Substitutions in a nanobody directed at an NYN domain-containing protein

The target is an NYN domain-containing protein from Coluteocarpeae.

Target sequence: MATYIAYCNTSVFWDVNDFPVPEGRAIREIVESALEKQGYNWDASITVYGDKDPFSPEETAEAQLTFVERSAKFWRLEKMLVDIHLLAVDNPKPYDNPTAVMLVAKNSKESAEFFDYLERLGFSGFQVLLVVPDDLNAAEVPVPDVALAWRWTNLLENGDPIPTAEYEALVDQRPDCCVQLVSDDEDDDDCCEDDC

Starting nanobody, numbered sequentially along the chain: DVQLVESGGGVVQPGGSLRLSCVASGYTLSDANVGWYRQAPGKEREKVAHIKISGRTKYADSAKGRFTISRDESKNTVYLQMNSLRPEDTAAYYCRAEEPPPFIGYWGQGTLVTVSS

This is the structural model for those sequences.
């Protein structure tokens, strides 16, 4: 029995404070071009997060955008997490009804729980797609193991994701001490706090 | 004409071991990310392990330390070695192969694992 992913439901979650839409570009065009090039359903839902809505009512209607206003980065990520979780609840069988989630948002050490959630989501069968900054230092800000990732400039220029081997190397830069120390001996001991 | 065939299931006592095999015909499994999934009666199907084209593996928390996924390219086969089996591991086990984008996914028909006294 074969399943074709090219027709999966795709939802995009974009923080415009992290990744502002370049002047003269349309947010839906950027998304659709990158998704179509990689074989995902380009007719995606788009939720945008920011401290202020940068779109006119005409732009919002034409691009079919949902805007979520949150002034602080932490609250934008928290709201994004809730919205993704609700999508996951609505799609409990991602291997039967392929579902893609594209995140255009920056990670931080303060967001480690959010990115752990993304890895669990991907493992459960969702197609997780991620945009990372051009100057990403994965040793300082870990990246999750996801289906595809784009550097910001490549997303804008040609829609080419980071080659798989290159991205896997970035995932492997996560500090080992924090990961290994959490495994077996977890009770109330903060083994990782001093050496990371 | 792609076909995935699972085998190796059976009845085993708690603490026992089984090795599942997923053999492909009409398709080269080393060209795919391959996962093992299971579905217990009345439950949703869940992934227990996968092996990516690169050879990287990942496991569900419930399987970590007890199950090992591996690939034998010469036999076009992916294995799931299951050790220290528990009654909650009782399920139909399915192999799934999929290519990176654009994904084309293939399922096997499943093999039943029963862990009981």
């Amino acid at each position: 029995m074969a399943t074709y992913i090219a027709y999966c439901n795709t939802s995009v979650f974009w923080d415009v404070n992290d990744f502002p839409v370049p002047e003269g570009r349309a947010i839906r065009e950027i998304v659709e071009s990158a998704l179509e090039k990689q074989g995902y359903n380009w007719d995606a839902s788009i939720t945008v997060y920011g401290d202020k809505d940068p779109f006119s009512p005409e732009e919002t209607a034409e691009a079919q955008l949902t805007f979520v206003e949150r002034s602080a980065k932490f609250w934008r990520l928290e709201k994004m997490l809730v919205d993704i979780h609700l999508l996951a609840v609505d799609n409990p069988k991602p291997y039967d009804n392929p579902t893609a989630v594209m995140l255009v948002a920056k990670n931080s050490k303060e967001s480690a729980e959010f990115f752990d959630y993304l890895e669990r989501l991907g493992f459960s069968g969702f197609q997780v797609l991620l945009v990372v900054p051009d100057d990403l230092n994965a040793a300082e800000v870990p990246v999750p193991d996801v289906a595809l990732a784009w550097r910001w400039t490549n997303l804008l220029e040609n829609g080419d994701p980071i080659p798989t081997a290159e991205y896997e190397a970035l995932v492997d830069q996560r500090p080992d001490c924090c990961v290994q120390l959490v495994s077996d001996d977890e009770d109330d001991d903060d083994c990782c706090e001093d050496d990371c | 004409d792609v076909q995935l065939v699972e085998s190796g299931g059976g009845v085993v006592q708690p603490g026992g071991s089984l090795r599942l095999s997923c053999v492909a015909s009409g398709y080269t499994l080393s060209d795919a990310n391959v996962g093992w999934y299971r579905q217990a009666p009345g439950k949703e199907r869940e992934k227990v392990a996968h092996i990516k084209i690169s050879g990287r593996t990942k496991y569900a928390d419930s399987a970590k330390g007890r199950f090992t996924i591996s690939r034998d390219e010469s036999k076009n086969t992916v294995y799931l070695q299951m050790n220290s089996l528990r009654p909650e591991d009782t399920a139909a086990y399915y192999c799934r192969a999929e290519e990176p984008p654009p994904f084309i996914g293939y399922w096997g028909q499943g093999t039943l694992v029963t862990v009981s006294s």

All structures and binding changes described here are computed predictions, not experimental observations.

Mutant 1 changes arginine 56 to tyrosine in CDR2 and glycine 105 to glutamate in CDR3, and predicted affinity is greatly reduced. In the starting design, Arg56 forms a salt bridge with target Asp172 and rests against Glu168, while Gly105 makes a backbone hydrogen bond with target Thr3. The mutant cannot be placed reliably, so neither substitution can be singled out.

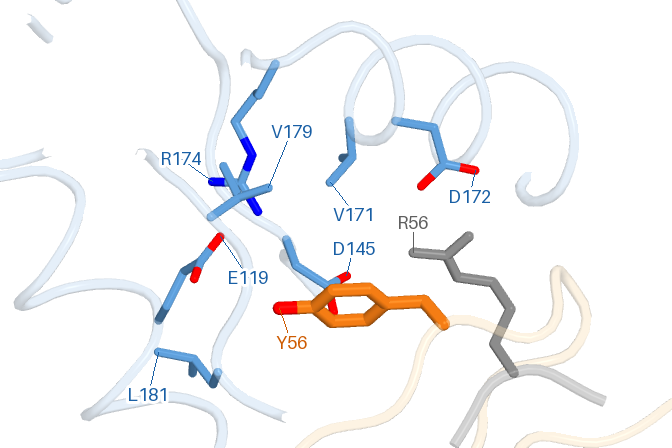
Arginine 56 to tyrosine near target Asp145, Val171 and Asp172, with the old side chain gray, the new one orange and target residues blue. These views use one predicted model apiece and draw its polar contacts as dashes; the description keeps to bonds found in a majority of the models.

Mutant 2, lysine 52 to tyrosine in CDR2: predicted binding deteriorates sharply versus the running best, still the starting design. Lys52 pairs with target Asp145, and without it no dependable complex emerges. A neutral ring presumably cannot replace that positive charge.

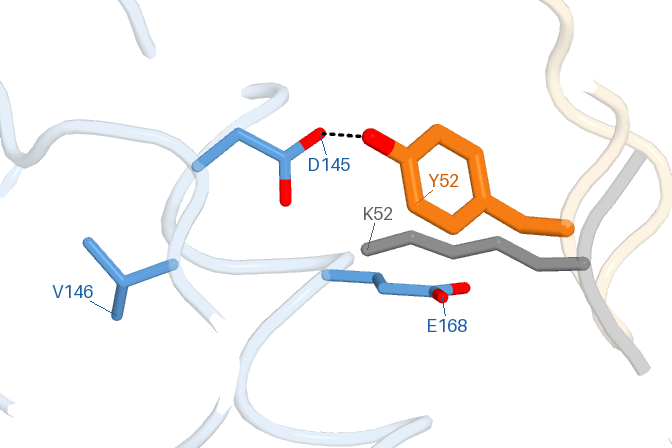
Lysine 52 to tyrosine, with target Asp145, Val146 and Glu168.

Where mutant 3 changes tyrosine 59 to arginine in CDR2, modelled affinity is roughly preserved. Either side chain only grazes target Phe123. Binder Trp107 gains a backbone bond to target Ala2, while binder Asp61 and Phe103 lose target Arg120 and Ile5, respectively. The substitution is not kept.

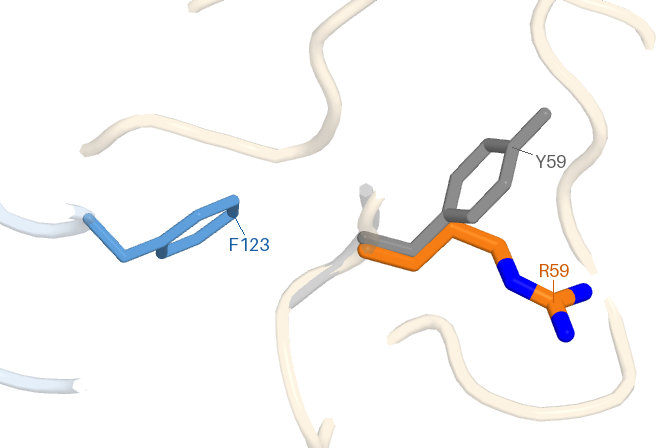
Tyrosine 59 to arginine, with target Phe123.

Predicted affinity after lysine 52 to histidine and arginine 56 to aspartate, in mutant 4, is much reduced. The original residues bridge to target Asp145 and Asp172, and the mutant has no reliable binding arrangement. Histidine is mostly uncharged and aspartate is negative, so both probably suit this acidic patch poorly.

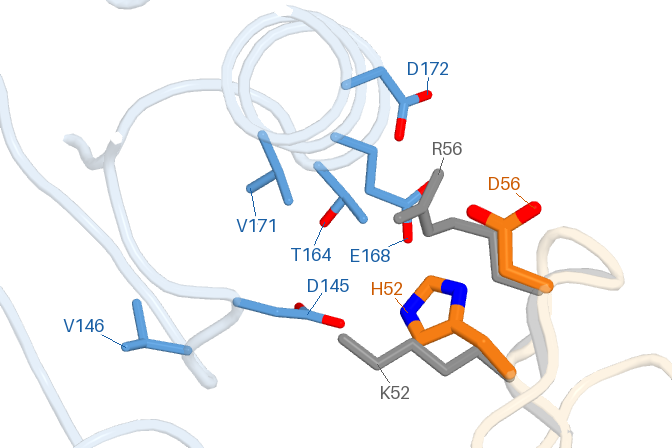
Lysine 52 to histidine and arginine 56 to aspartate, overlaid on the earlier pose near target Asp145, Glu168 and Asp172.

Mutant 5, tyrosine 59 to leucine with phenylalanine 103 to tryptophan in CDR3: computed binding holds about steady. Leu59 still just brushes target Phe123. Trp103 retains packing on target Tyr40 and Gln127, but moves its backbone bond and remaining packing from Ile5 to Ala6. Binder Lys47, Asp61 and Gly105 each lose a polar contact. The larger ring seems tolerated, but neither substitution is kept.

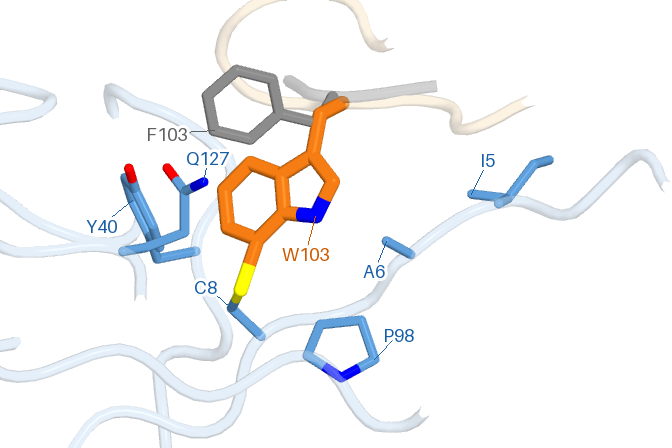
Phenylalanine 103 to tryptophan, with target Ile5, Ala6, Tyr40 and Gln127.

Where mutant 6 changes serine 54 to threonine in CDR2, predicted affinity climbs. Threonine preserves the hydrogen bond to target Glu168 and adds packing against Thr164 and Glu168, plausibly through its extra methyl group. Binder Lys52 gains a salt bridge to Glu168, although binder Asp61 loses its bridge to target Arg120. This becomes the running best.

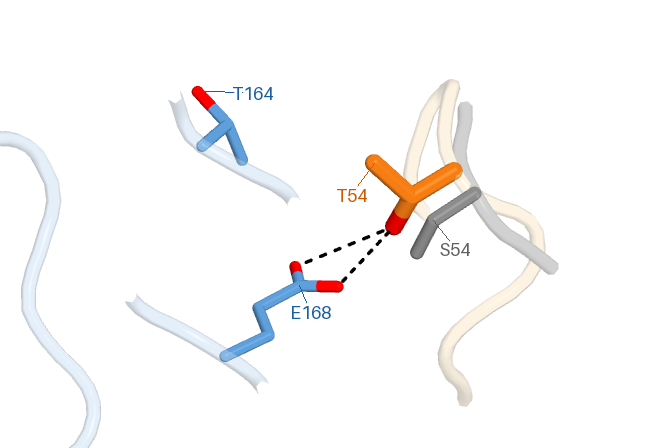
Serine 54 to threonine, with target Thr164 and Glu168.

Modelled affinity after threonine 54 to isoleucine and isoleucine 104 to leucine, in mutant 7, is reduced. Ile54 still lies against target Glu168 but cannot hydrogen bond to it, and loses Thr164. In CDR3, Leu104 trades packing on target Tyr4 for glancing contact with the first three target residues. The binder shifts, and its Arg56 loses contacts with target Asp145 and Glu168. Either substitution could be responsible.

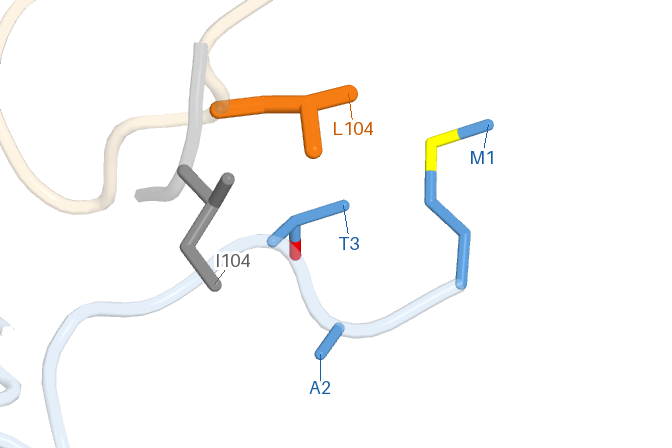
Isoleucine 104 to leucine near target Met1, Ala2 and Thr3, with the old binder overlaid on the new pose.

Mutant 8, arginine 56 to isoleucine with proline 101 to alanine in CDR3: predicted binding deteriorates greatly. Arg56 bridges to target Asp145 and Asp172 in the running best, whereas Ile56 only skims Glu168 and Asp172. Ala101 packs against target Leu148, replacing the proline's faint contact with Gln38 and Gly39. The lost salt bridges are the likelier cause.

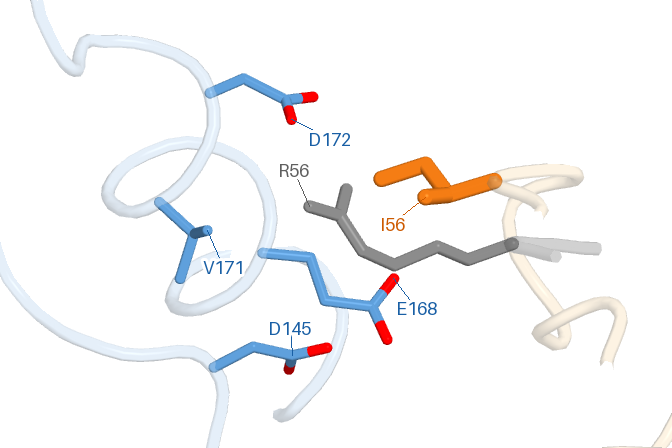
Arginine 56 to isoleucine, with target Asp145, Glu168 and Asp172.

Where mutant 9 changes threonine 54 to arginine and tyrosine 59 to proline, computed affinity falls steeply. Thr54's fit against target Thr164 and Glu168 is given up, along with Tyr59's slight contact with Phe123, and no credible complex results. Arginine may be too bulky here, or proline may distort the binder's backbone.

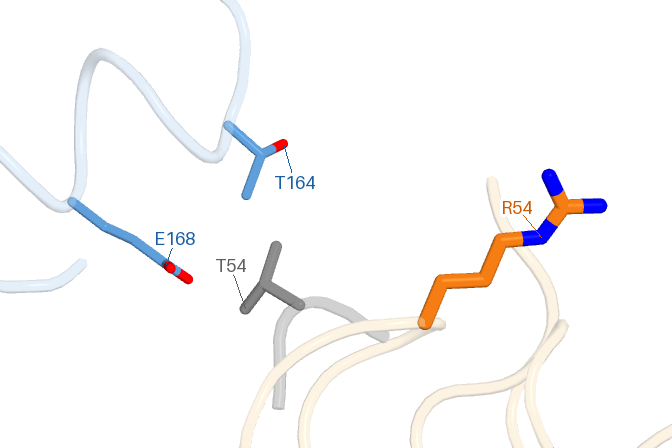
Threonine 54 to arginine, overlaid on the earlier pose near target Thr164 and Glu168.

Predicted affinity after tyrosine 106 to arginine in CDR3, in mutant 10, is reduced. The tyrosine lightly touches target Met1, and arginine finds no lasting partner. Binder Arg56 also loses its bridge to target Asp145. The local contacts do little to explain the decline.

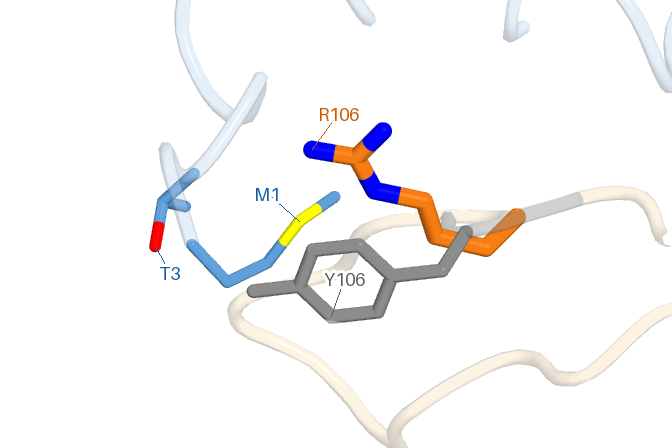
Tyrosine 106 to arginine, with target Met1 and Thr3.

Mutant 11, tyrosine 59 to arginine with glycine 105 to alanine: modelled binding improves over the running best. Arg59 now reaches the target's acidic tail, bonding to the Glu186 backbone and pairing with Asp188. Where Gly105 had only brushed target Ala2, Ala105 makes a backbone bond with Thr3 and packs against Ile5. Binder Glu44 and Glu98 gain polar contacts with target Lys93 and Gln127, respectively. Arg59 alone was neutral in mutant 3, which hints at a role for alanine, though the backgrounds differ. Both are carried forward.

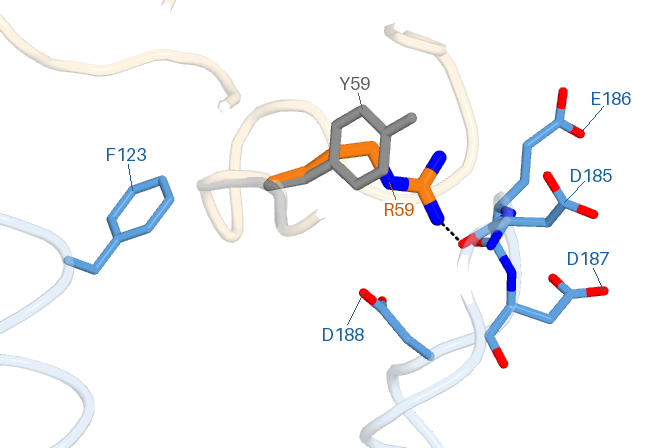
Tyrosine 59 to arginine, with target Phe123, Glu186 and Asp188.

Where mutant 12 changes arginine 59 to aspartate and arginine 96 to tryptophan, predicted affinity drops sharply. Arg59 had engaged the target's tail, and Arg96 in CDR3 had lain loosely beside target Ile5 and Tyr95. The mutant has no trustworthy placement. Charge repulsion at position 59 and crowding at 96 are both plausible.

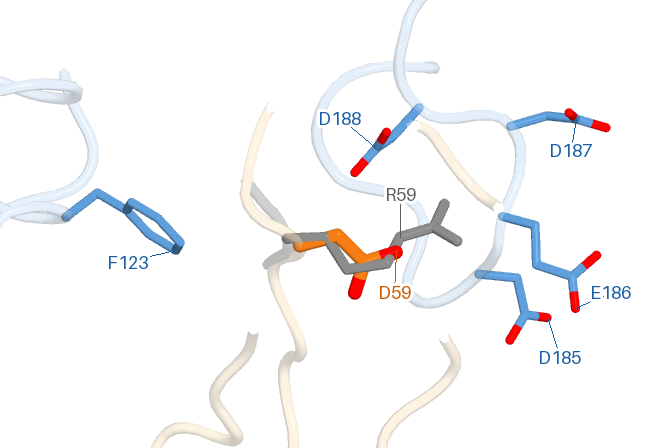
Arginine 59 to aspartate, overlaid on the earlier pose near target Asp185, Glu186, Asp187 and Asp188.

Computed affinity after threonine 54 to serine and arginine 59 to tyrosine, in mutant 13, is reduced. Serine keeps the hydrogen bond to target Glu168 but gives up packing on Thr164, Ala165 and Glu168. Tyr59 loses the tail contacts, and binder Lys52 and Arg56 lose their bridges to target Glu168 and Asp145, respectively. This fits the advantage of threonine in mutant 6, although position 59 may contribute.

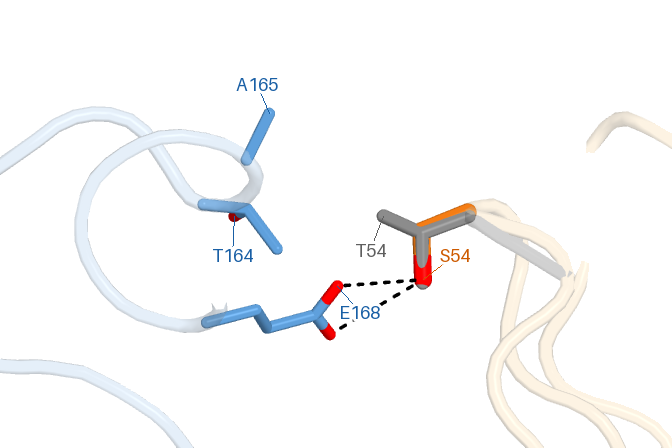
Threonine 54 to serine, with target Thr164, Ala165 and Glu168.

Mutant 14, lysine 58 to alanine in CDR2 with arginine 59 to tyrosine: predicted binding improves over the running best. Ala58 gives up a salt bridge with target Glu119 but still packs against Phe123, and Tyr59 again relinquishes the tail. The contacts do not explain the gain, though they suggest that these salt bridges are dispensable. Both substitutions enter the running best, alongside Thr54 and Ala105.

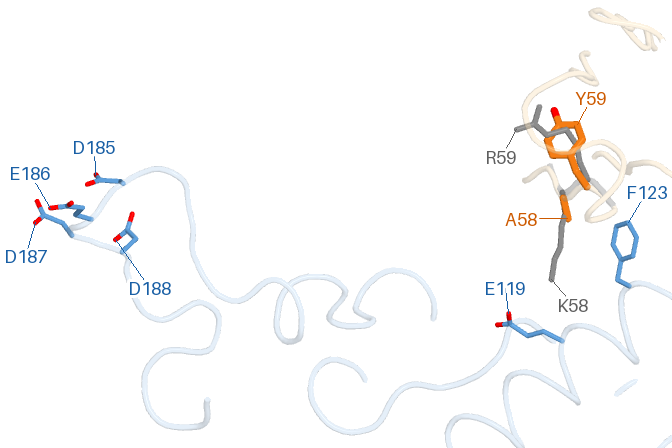
Lysine 58 to alanine and arginine 59 to tyrosine, with target Glu119, Phe123, Glu186 and Asp188.

Where mutant 15 changes phenylalanine 103 to aspartate, modelled affinity slips. Packing on target Ala6 gives way to a backbone bond with Ile5, while binder Pro102 and Ile104 settle against target Tyr40 and Ala2, respectively. Since tryptophan was tolerated, this site probably prefers a ring to a small charged group.

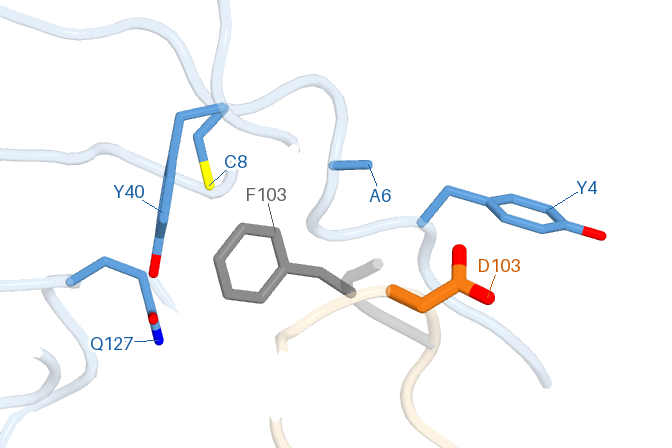
Phenylalanine 103 to aspartate, with target Tyr4, Ala6, Tyr40 and Gln127.

Predicted affinity after lysine 52 to glycine and proline 101 to valine, in mutant 16, is greatly reduced. Glycine forfeits the bridges to target Asp145 and Glu168, and binder Thr54 loses target Thr164. Val101 packs against target Gln38, which proline only grazed, but this apparently cannot compensate.

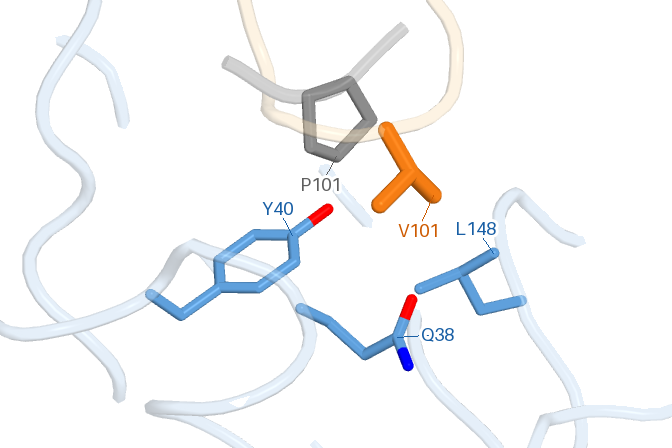
Proline 101 to valine, with target Gln38, Tyr40 and Leu148.

Mutant 17, alanine 58 to arginine with proline 102 to glycine in CDR3: computed binding deteriorates. Arg58 keeps packing on target Phe123 and restores a salt bridge to Glu119. Pro102 had no stable partner, and Gly102 merely skims target Pro98 and Gln127, while binder Phe103 loses target Ala6. Glycine may loosen the loop, or a long side chain at 58 may be unfavorable.

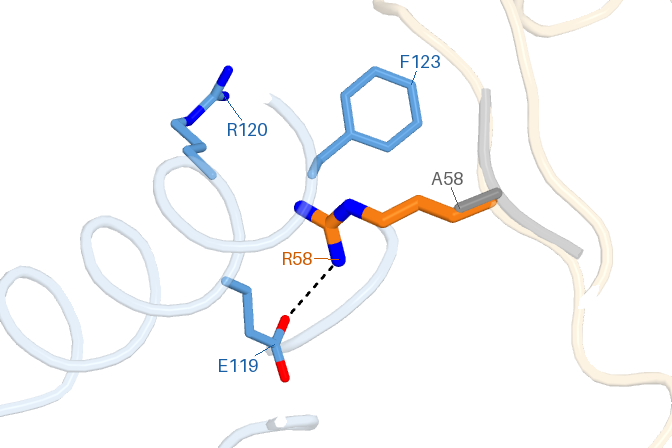
Alanine 58 to arginine, with target Glu119, Arg120 and Phe123.

Where mutant 18 changes lysine 52 to leucine and tyrosine 59 to serine, predicted affinity falls steeply. Leu52 lies against target Phe123 instead of pairing with Asp145 and Glu168, and Ser59 loses its light touch on Phe123. The binder shifts, and its Phe103 leaves target Ala6. As in the other position 52 mutants, loss of the charge is the likely cause.

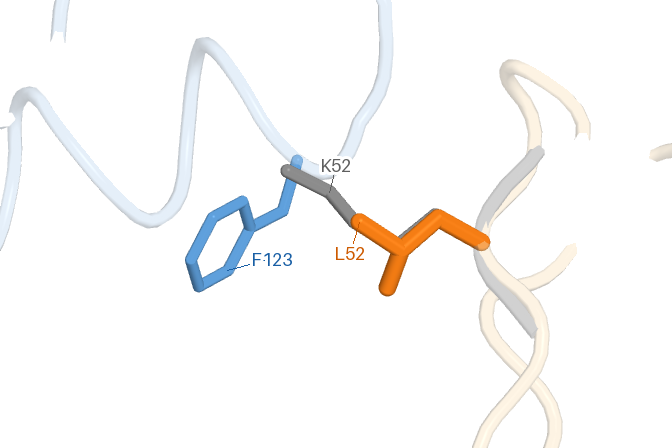
Lysine 52 to leucine near target Phe123, with the old binder overlaid on the new pose.

The best design overall is mutant 14, which differs from the start by serine 54 to threonine, lysine 58 to alanine and glycine 105 to alanine. It is predicted to bind far better than the starting nanobody, with a confidently modelled interface.

Final sequence: DVQLVESGGGVVQPGGSLRLSCVASGYTLSDANVGWYRQAPGKEREKVAHIKITGRTAYADSAKGRFTISRDESKNTVYLQMNSLRPEDTAAYYCRAEEPPPFIAYWGQGTLVTVSS

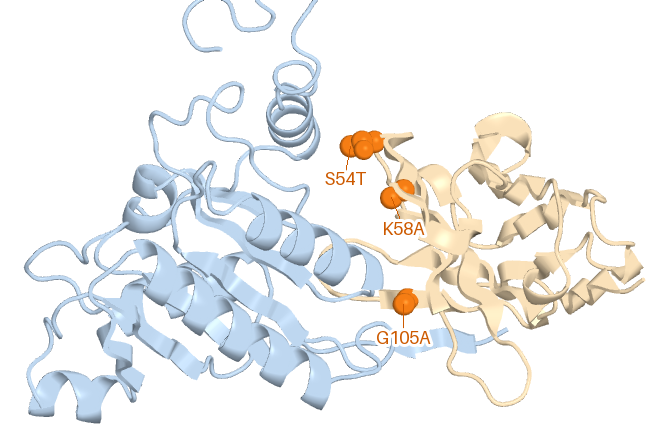
The final complex, with the target pale blue, the binder pale orange and side chains that differ from the start as orange spheres.

Above all, the predictions favor positive charge in CDR2 facing target Asp145, Glu168 and Asp172. Every mutant lacking binder Lys52 or Arg56 fares far worse, although only position 52 is tested alone. Between them, position 54 is best served by threonine, which both packs and hydrogen bonds.

Two aromatic target residues support the rest of the modelled interface. Phe123 is covered by binder Lys47, His50, Ala58 and Ala60, and Tyr95 by binder Tyr37, Arg45, Arg96 and Trp107. Binder Glu44 and Glu98 add polar contacts with target Lys93 and Gln127. Near the target's N-terminal strand, the predictions favor an aromatic residue at binder position 103 and retention of Tyr106. Alanine at 58 and at 105 accompanies predicted gains, but neither is tested alone, and Ala105 has no firm contact in the final model.

The predictions argue against neutral or acidic replacements at binder positions 52 and 56, and against aspartate at 103. Extra positive charge is not generally rewarded, as the best design does without salt bridges to target Glu119 or the acidic tail.